A nanobody against a STAS/SEC14 domain-containing protein from Aequorivita

The site on this Aequorivita STAS/SEC14 domain-containing protein posed two chemical problems at once. Its helices presented aromatic rings suited to nonpolar packing, while the neighbouring loops mixed charged side chains with backbone groups that need hydrogen-bond partners when buried. All structures and binding outcomes described here were computed, and none was measured.

The target sequence was: MEPNNIKLSFGTARIYGNIVEIIIDEGTVFHQGSLKELFNLFDTHFPDENFGYISNRLNDYSIDLSPALYQSFHKNLTAVAALCYSEISYKNAMFEKAFYKHKPFDAFKDYDQAIKWIKTYL

The starting nanobody was: QVQLVESGGGLVQPGGRLRLSCAASGFVSSIWMMQWYRQSPGTERELVAAILIGVDLTDYGDSVKGRFTISRDNAKTTVYLEMNSLKPEDTATYYCSARTSAKIYWGRGTQVTVSS

Predicted starting complex, target first:
């Protein structure tokens, strides 16, 4: 098993190439401090480089952000893929897509399909 | 688990206003989205409005944009639908739903009738 998981206060990050995968811990409330930590991770690992983001929806969590912060994006983030493990989670992500106007966003049930899709934007 | 109770439906004249409420109780901390749907007899259930819990971003079905507003009460997981400029075609049973990653919960519905 790969030892390269990066631990964050709200979850775990995995970075491979120009893709970051985030798994938020079960029961987490993702708030402004979490977002700042996430952007710092991006700045550390993708300085002046485009990158794609996989939201690995393994766990249940909630979000507590202002609308402006929720819709803010890192300048080098090119696409977001929601990786979903159930039909309900997939349909929830498809509803979420309607709120995601600034960068390409799509939902997937297959990891390899999510990776392939993100790579078209790198 | 999660229980949803709608209220505020009724009979109103065209051009009138109504405010629907949906009170969520039980294990509400897992809810990430609440929605209003409506259904007339012989039709498919139609999305009316949605709100992302915790961020309060909203979206609306095309037929109600500019007339309906979804909002919520921060102190409780209660969601409102303010319906303005009501038309006969808004006549339907209105359902509240709450979504978690694992399940969709539905209320029993409240009737809205727009008639002169």
């Amino acid at each position: 098993m790969e030892p390269n998981n990066i631990k964050l206060s709200f979850g775990t990050a995995r970075i491979y190439g120009n893709i970051v995968e985030i798994i938020i811990d079960e029961g987490t409330v993702f708030h402004q401090g979490s977002l700042k930590e996430l952007f710092n991770l991006f700045d550390t690992h993708f300085p002046d480089e485009n990158f794609g983001y996989i939201s690995n929806r393994l766990n249940d969590y909630s979000i507590d952000l202002s609308p402006a912060l929720y819709q803010s994006f890192h300048k080098n983030l090119t696409a977001v893929a929601a990786l979903c493990y159930s039909e309900i989670s997939y349909k929830n992500a498809m509803f979420e897509k309607a709120f995601y106007k600034h960068k390409p966003f799509d939902a997937f049930k297959d990891y390899d399909q999510a990776i392939k899709w993100i790579k078209t934007y790198l | 688990q999660v229980q949803l109770v709608e209220s505020g439906g009724g009979l109103v004249q065209p051009g009138g206003r109504l405010r629907l409420s949906c009170a969520a109780s039980g294990f509400v901390s897992s809810i990430w989205m609440m929605q209003w749907y409506r259904q007339s007899p012989g039709t498919e259930r139609e999305l009316v409005a949605a709100i992302l819990i915790g961020v309060d971003l909203t979206d609306y079905g095309d037929s109600v944009k500019g007339r309906f507003t979804i909002s919520r009460d921060n102190a409780k997981t209660t969601v409102y639908l303010e319906m303005n400029s009501l038309k006969p075609e808004d006549t339907a049973t209105y359902y509240c739903s709450a979504r978690t990653s694992a399940k969709i919960y539905w209320g029993r519905g409240t009737q809205v009738t727009v008639s002169s």

Residues are numbered sequentially along each chain, not by an antibody scheme. Substituted residues always belong to the binder, and the residues they contact belong to the target. At the start, the binder's CDR1 and CDR2 loops lay against the target's Tyr70, Phe95 and Phe99, while CDR3 reached its Asp60 and Asn92.

The first variant had serine in place of Thr100 and isoleucine in place of Ser101, both in CDR3. The threonine backbone had hydrogen-bonded to Asn92, and Ser101 to Asp60. With these substitutions, the binder appeared in the prediction to bind far more tightly. Ser100 kept the Asn92 bond and took over the bond to Asp60. Ile101 packed against Arg57 and Tyr61, and its backbone bonded to Asp60, Tyr61 and Asn92. The pair probably added nonpolar contact without giving up a polar one, and this became the working design.

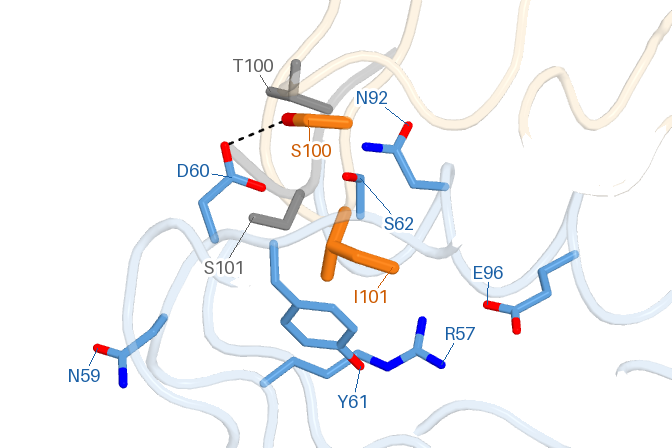
Ser100 and Ile101 near the target's Arg57, Asp60, Tyr61 and Asn92, with the old binder laid onto the new pose, old side chains gray, new ones orange and target residues blue. The close-ups each come from a single predicted structure, whose polar contacts are dashed; the discussion ignores those that don't recur across predictions.

Next came leucine in place of Met33 in CDR1 and proline in place of Asp56 in CDR2. The methionine had rested on Phe95, and the aspartate had only grazed Pro67. Per the model, the pair probably lowered affinity, and it was not retained. Leu33 still met Phe95 and Pro56 packed against Pro67, so the contacts did not explain the loss.

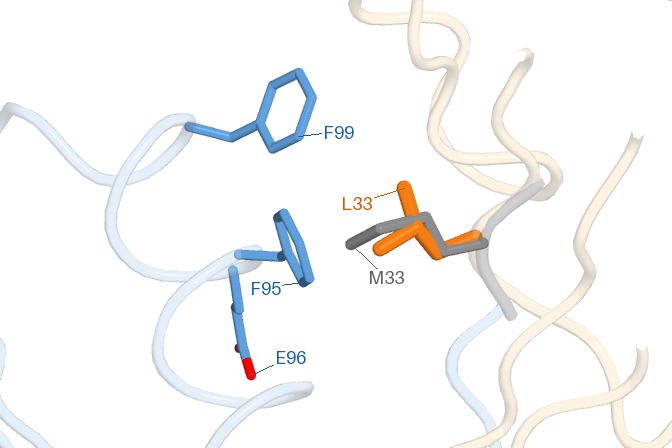
Leucine in place of Met33, beside the target's Phe95, Glu96 and Phe99.

Isoleucine in place of Leu52, a CDR2 residue lying against Tyr70 and Phe99, was combined with leucine in place of Ile101, the contact for Arg57 and Tyr61. The model estimated that binding was greatly diminished. Both isomers kept their packing partners, but position 101 lost its backbone bond to Tyr61, and the binder's Trp32 left the target's Ile63 and Tyr70. Moving a side-chain branch may have been enough to disturb the fit.

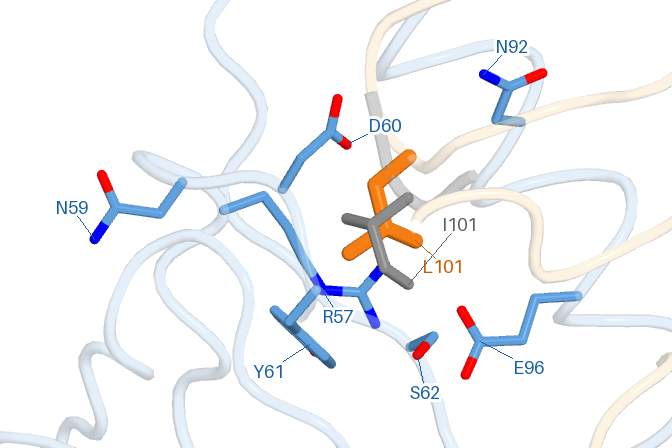
Leucine in place of Ile101, near the target's Arg57, Asp60 and Tyr61.

Another variant carried serine in place of Val55, which touched Leu65 and Tyr70 from CDR2, and glycine in place of Ile101, which lay on Arg57 and Tyr61. It was predicted to fall far short of the working design. The model could not place it reliably on the target, plausibly because two nonpolar contacts were removed together and glycine loosened CDR3.

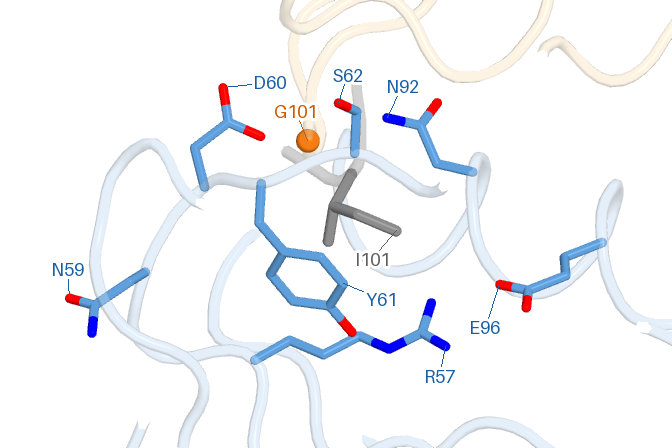
Glycine in place of Ile101, laid onto the earlier design's pose near the target's Arg57 and Tyr61.

Leucine in place of Met33, on Phe95, was then paired with arginine in place of Ala102, a CDR3 residue that touched Asp60 and bonded to it through the backbone. The modelled binder appeared to bind more tightly. Arg102 kept that bond, packed against Asn59 and formed salt bridges with Glu26 and Asp60, while Leu33 reached Phe99 as well as Phe95. A positive charge between two carboxylates was a likely benefit, although its contribution was not isolated. Both substitutions entered the working design.

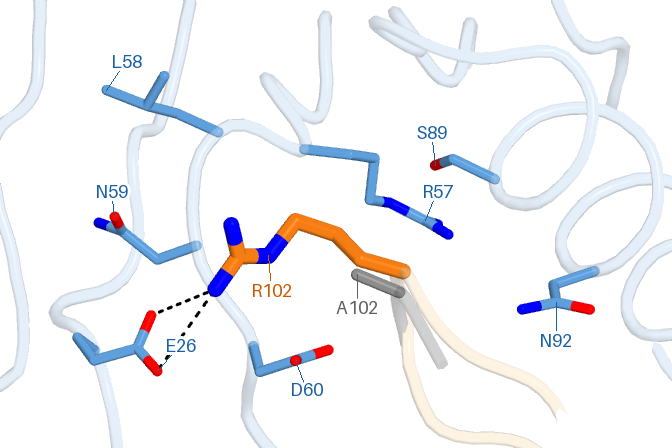
Arginine in place of Ala102, near the target's Glu26, Asn59 and Asp60.

The following variant put asparagine in place of Ser100, hydrogen-bonded to Asp60, and lysine in place of Arg102, bridged to Glu26 and Asp60. Per the model, affinity probably fell sharply. Both new residues touched Asp60, but the serine's hydrogen bond and both salt bridges were gone. Charge alone seemed insufficient, perhaps because lysine lacks the broad guanidinium group with which arginine can engage two acids.

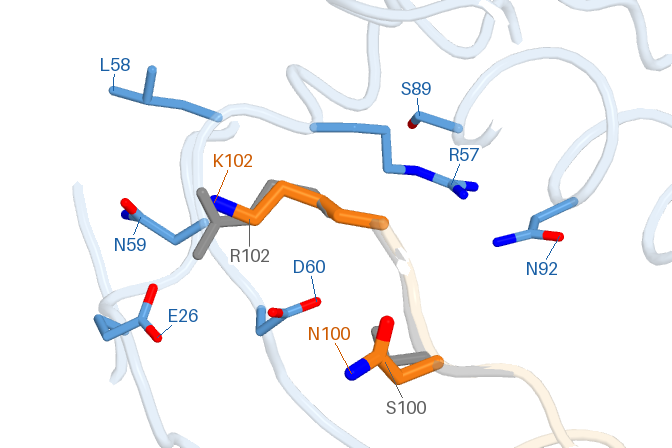
Asparagine in place of Ser100 and lysine in place of Arg102, near the target's Glu26, Asp60 and Asn92.

Serine in place of Ile101 and tyrosine in place of Arg102 altered the residues that contacted Arg57, Tyr61, Glu26 and Asp60. The model estimated a large loss of binding. Ser101 bonded to Asp60 and Tyr102 to the backbone of Leu58, but these neutral bonds apparently could not replace the isoleucine's packing and the salt bridges.

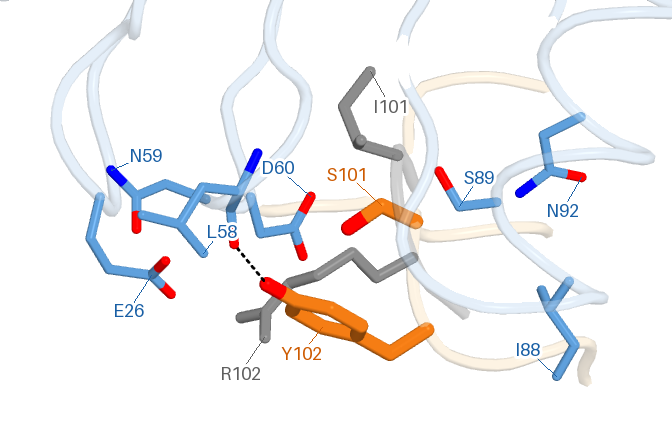
Serine in place of Ile101 and tyrosine in place of Arg102, near the target's Glu26, Leu58 and Asp60.

In CDR2, phenylalanine in place of Val55, which rested on Tyr70, accompanied methionine in place of Thr58, which only brushed Phe99. When assessed computationally, this variant performed far below the working design. Phe55 reached Ile63 and Leu65 as well as Tyr70, and Met58 remained peripheral, but the binder's Arg102 lost both salt bridges. Extra bulk may have shifted the binder at the expense of CDR3.

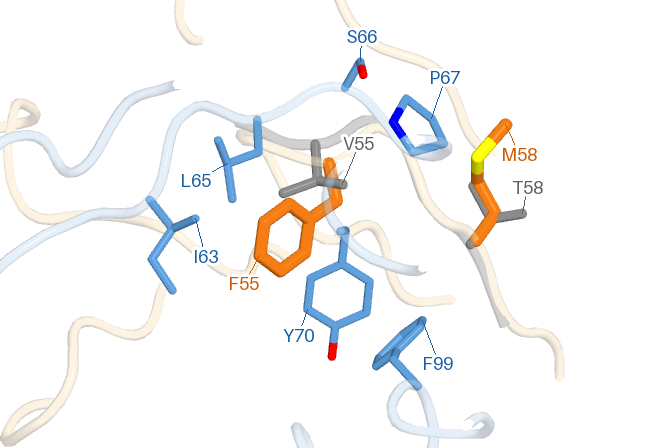
Phenylalanine in place of Val55 and methionine in place of Thr58, with the target's Ile63, Leu65, Tyr70 and Phe99.

Leucine in place of Val55, again at Tyr70, was tried with serine in place of Ile104, a CDR3 residue at the edge of Ile88. The binder was predicted to bind much less tightly. Leu55 added contact with Leu65 and Ser104 stayed marginal, but the binder's Leu52 left Tyr70 and its Gly54 lost a backbone bond to the target's Leu65. The longer side chain may have displaced its neighbours.

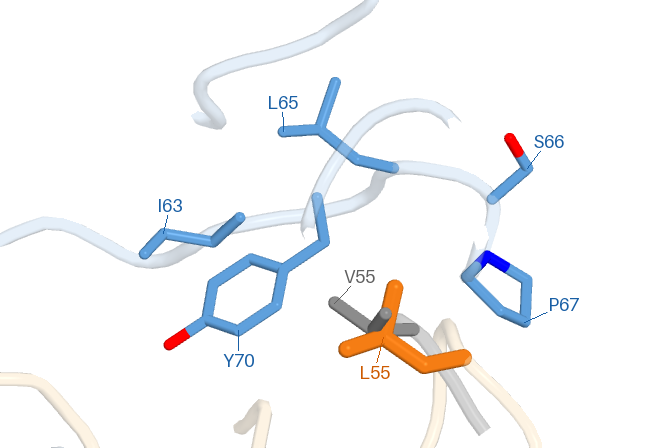
Leucine in place of Val55, near the target's Leu65, Pro67 and Tyr70.

Valine in place of Leu52 and valine in place of Ile101 shortened the side chains facing Tyr70 and Phe99, and Arg57 and Tyr61, respectively. Per the model, this probably lowered affinity. Val52 no longer reached Tyr70, Val101 kept Arg57 and Tyr61 but lost a backbone bond to Ser89, and the binder's Arg102 parted from Glu26. The smaller residues probably filled the interface less well.

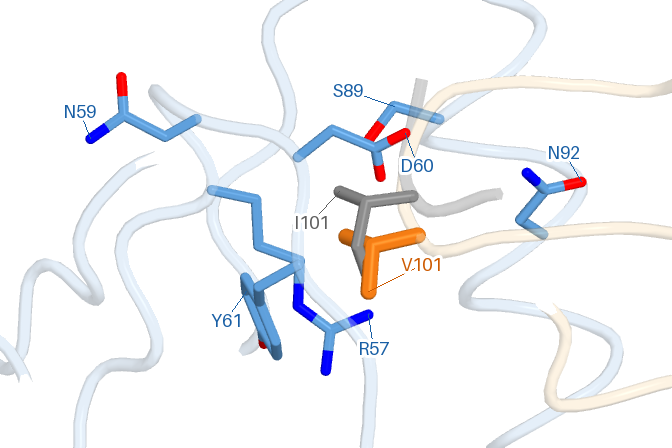
Valine in place of Ile101, near the target's Arg57, Tyr61 and Ser89.

Glutamine in place of Gly54, whose backbone bonded to that of Leu65, was joined by phenylalanine in place of Arg102, the partner of Glu26 and Asp60. The model estimated that binding was severely diminished, and it found no convincing arrangement of the complex. Phenylalanine cannot form salt bridges, and glutamine may have strained a CDR2 conformation suited to glycine; either could have been responsible.

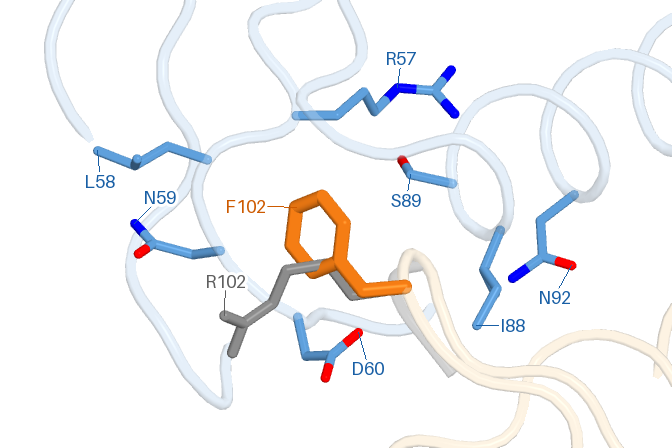
Phenylalanine in place of Arg102, laid onto the earlier design's pose near the target's Asn59 and Asp60.

A further variant had tyrosine in place of Leu33, which lay on Phe95 and Phe99, and threonine in place of Val55, which lay on Tyr70. Its computed performance was below that of the working design. Tyr33 kept Phe95 and bonded to the backbone of Asn92 but lost Phe99, while Thr55 met Ile63, Leu65 and Tyr70. Bringing hydroxyl groups into nonpolar surroundings may have cost more than the new contacts returned.

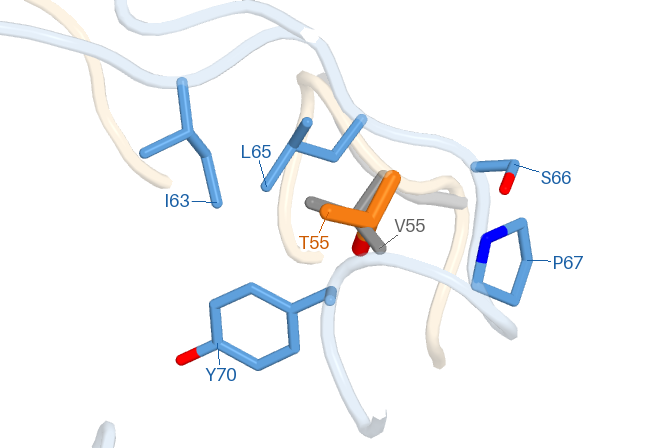
Threonine in place of Val55, near the target's Ile63, Leu65 and Tyr70.

Alanine in place of Ser30, a CDR1 residue skirting Asp60, Tyr61 and Ser62, came with arginine in place of Ile101, which packed on Arg57, Asp60 and Tyr61. In the model, the binder appeared to bind far less tightly. Ala30 touched Asp60, and Arg101 gained a salt bridge with Glu96 but lay close to the target's Arg57. Repulsion between the two arginines probably outweighed the new bridge.

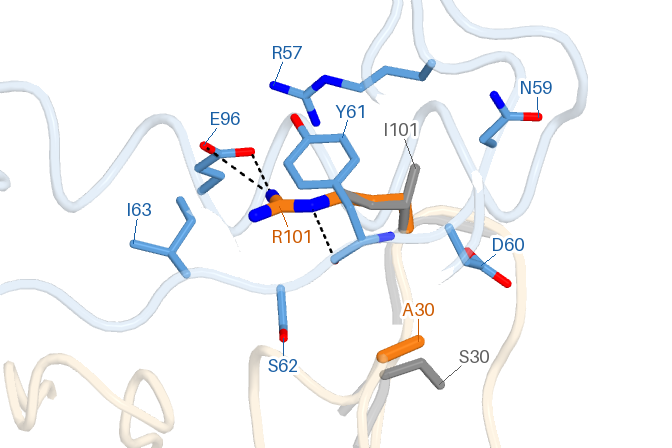
Alanine in place of Ser30 and arginine in place of Ile101, near the target's Arg57, Asp60, Tyr61 and Glu96.

Aspartate in place of Leu57 changed a CDR2 residue that spanned Pro67, Tyr70, Gln71 and Phe99, while leucine in place of Ser100 changed a hydrogen-bond partner of Asp60. Per the model, the pair probably lowered affinity greatly. Asp57 retained only Phe99, and Leu100 touched Asp60 with no side-chain bond. Both seemed mismatched: a charge faced a largely nonpolar patch, and a hydrocarbon faced a carboxylate.

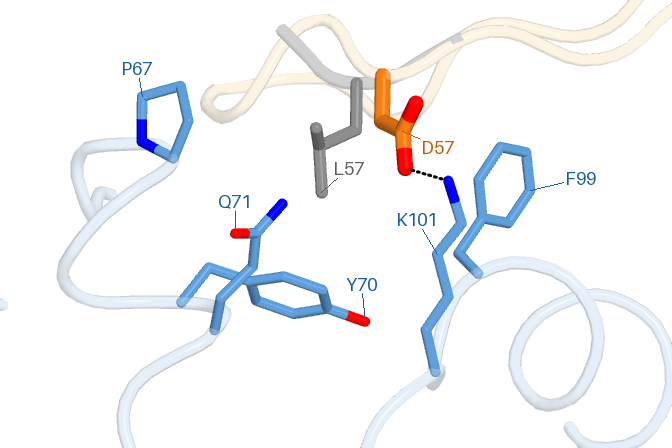
Aspartate in place of Leu57, with the target's Pro67, Tyr70, Gln71 and Phe99.

Proline in place of Asp56 was then combined with valine in place of Ile104, the old residues having only skimmed Pro67 and Ile88. The model estimated that binding was boosted, and this became the working design. Pro56 made no lasting contact and Val104 stayed peripheral, but the binder's Val55 gained Ile63 and Pro67, while its Leu33 lost Phe99. The effect was probably indirect. Proline may have stiffened CDR2, although it had also been part of an earlier predicted loss, so any benefit would depend on context.

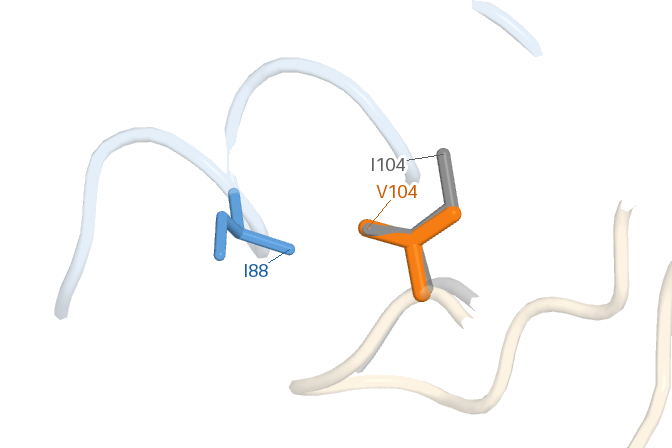
Valine in place of Ile104, beside the target's Ile88.

Tyrosine in place of Leu57 and asparagine in place of Ile101 altered the contacts with the patch around Tyr70 and with Arg57 and Tyr61. This variant was predicted to perform far worse than the working design. Tyr57 kept most of the packing and bonded to Gln71, but the binder's Leu52 and Asp59 left Phe99. Asn101 made new hydrogen bonds while abandoning Arg57 and Tyr61. Polar bonds again seemed a poor exchange for nonpolar fit.

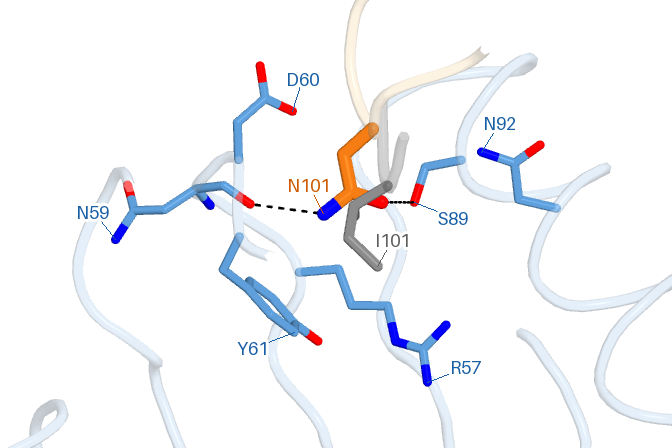
Asparagine in place of Ile101, near the target's Arg57, Asn59, Asp60 and Tyr61.

The best design overall therefore carried Leu33, Pro56, Ser100, Ile101, Arg102 and Val104. It was predicted to bind far better than the starting nanobody, with a confidently modelled interface.

Its sequence was: QVQLVESGGGLVQPGGRLRLSCAASGFVSSIWLMQWYRQSPGTERELVAAILIGVPLTDYGDSVKGRFTISRDNAKTTVYLEMNSLKPEDTATYYCSARSIRKVYWGRGTQVTVSS

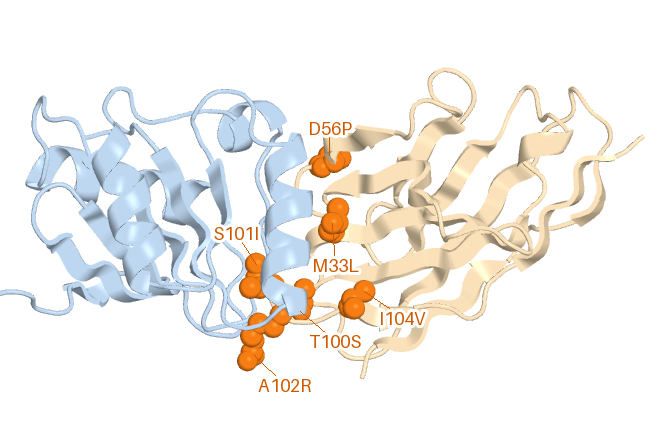
The final complex, with the target pale blue, the binder pale orange and side chains that differ from the start as orange spheres.

Because substitutions came in pairs, preferences at single positions remain inferences. In the binder's CDR3, the predictions favored a small hydroxyl side chain at 100 for the target's Asp60, isoleucine at 101 against its Arg57 and Tyr61, and arginine at 102 between its Glu26 and Asp60, with backbone bonds to Asn92 holding the loop in place. On the target's Pro67, Tyr70, Phe95 and Phe99, they favored moderate aliphatic side chains: leucine at binder positions 33, 52 and 57 and valine at 55, beside a Gly54 bonded to the target's Leu65. They disfavored variants with extra bulk or polarity at 55, a carboxylate at 57, a positive charge facing the target's Arg57, or a residue at 102 that gave up the salt bridges.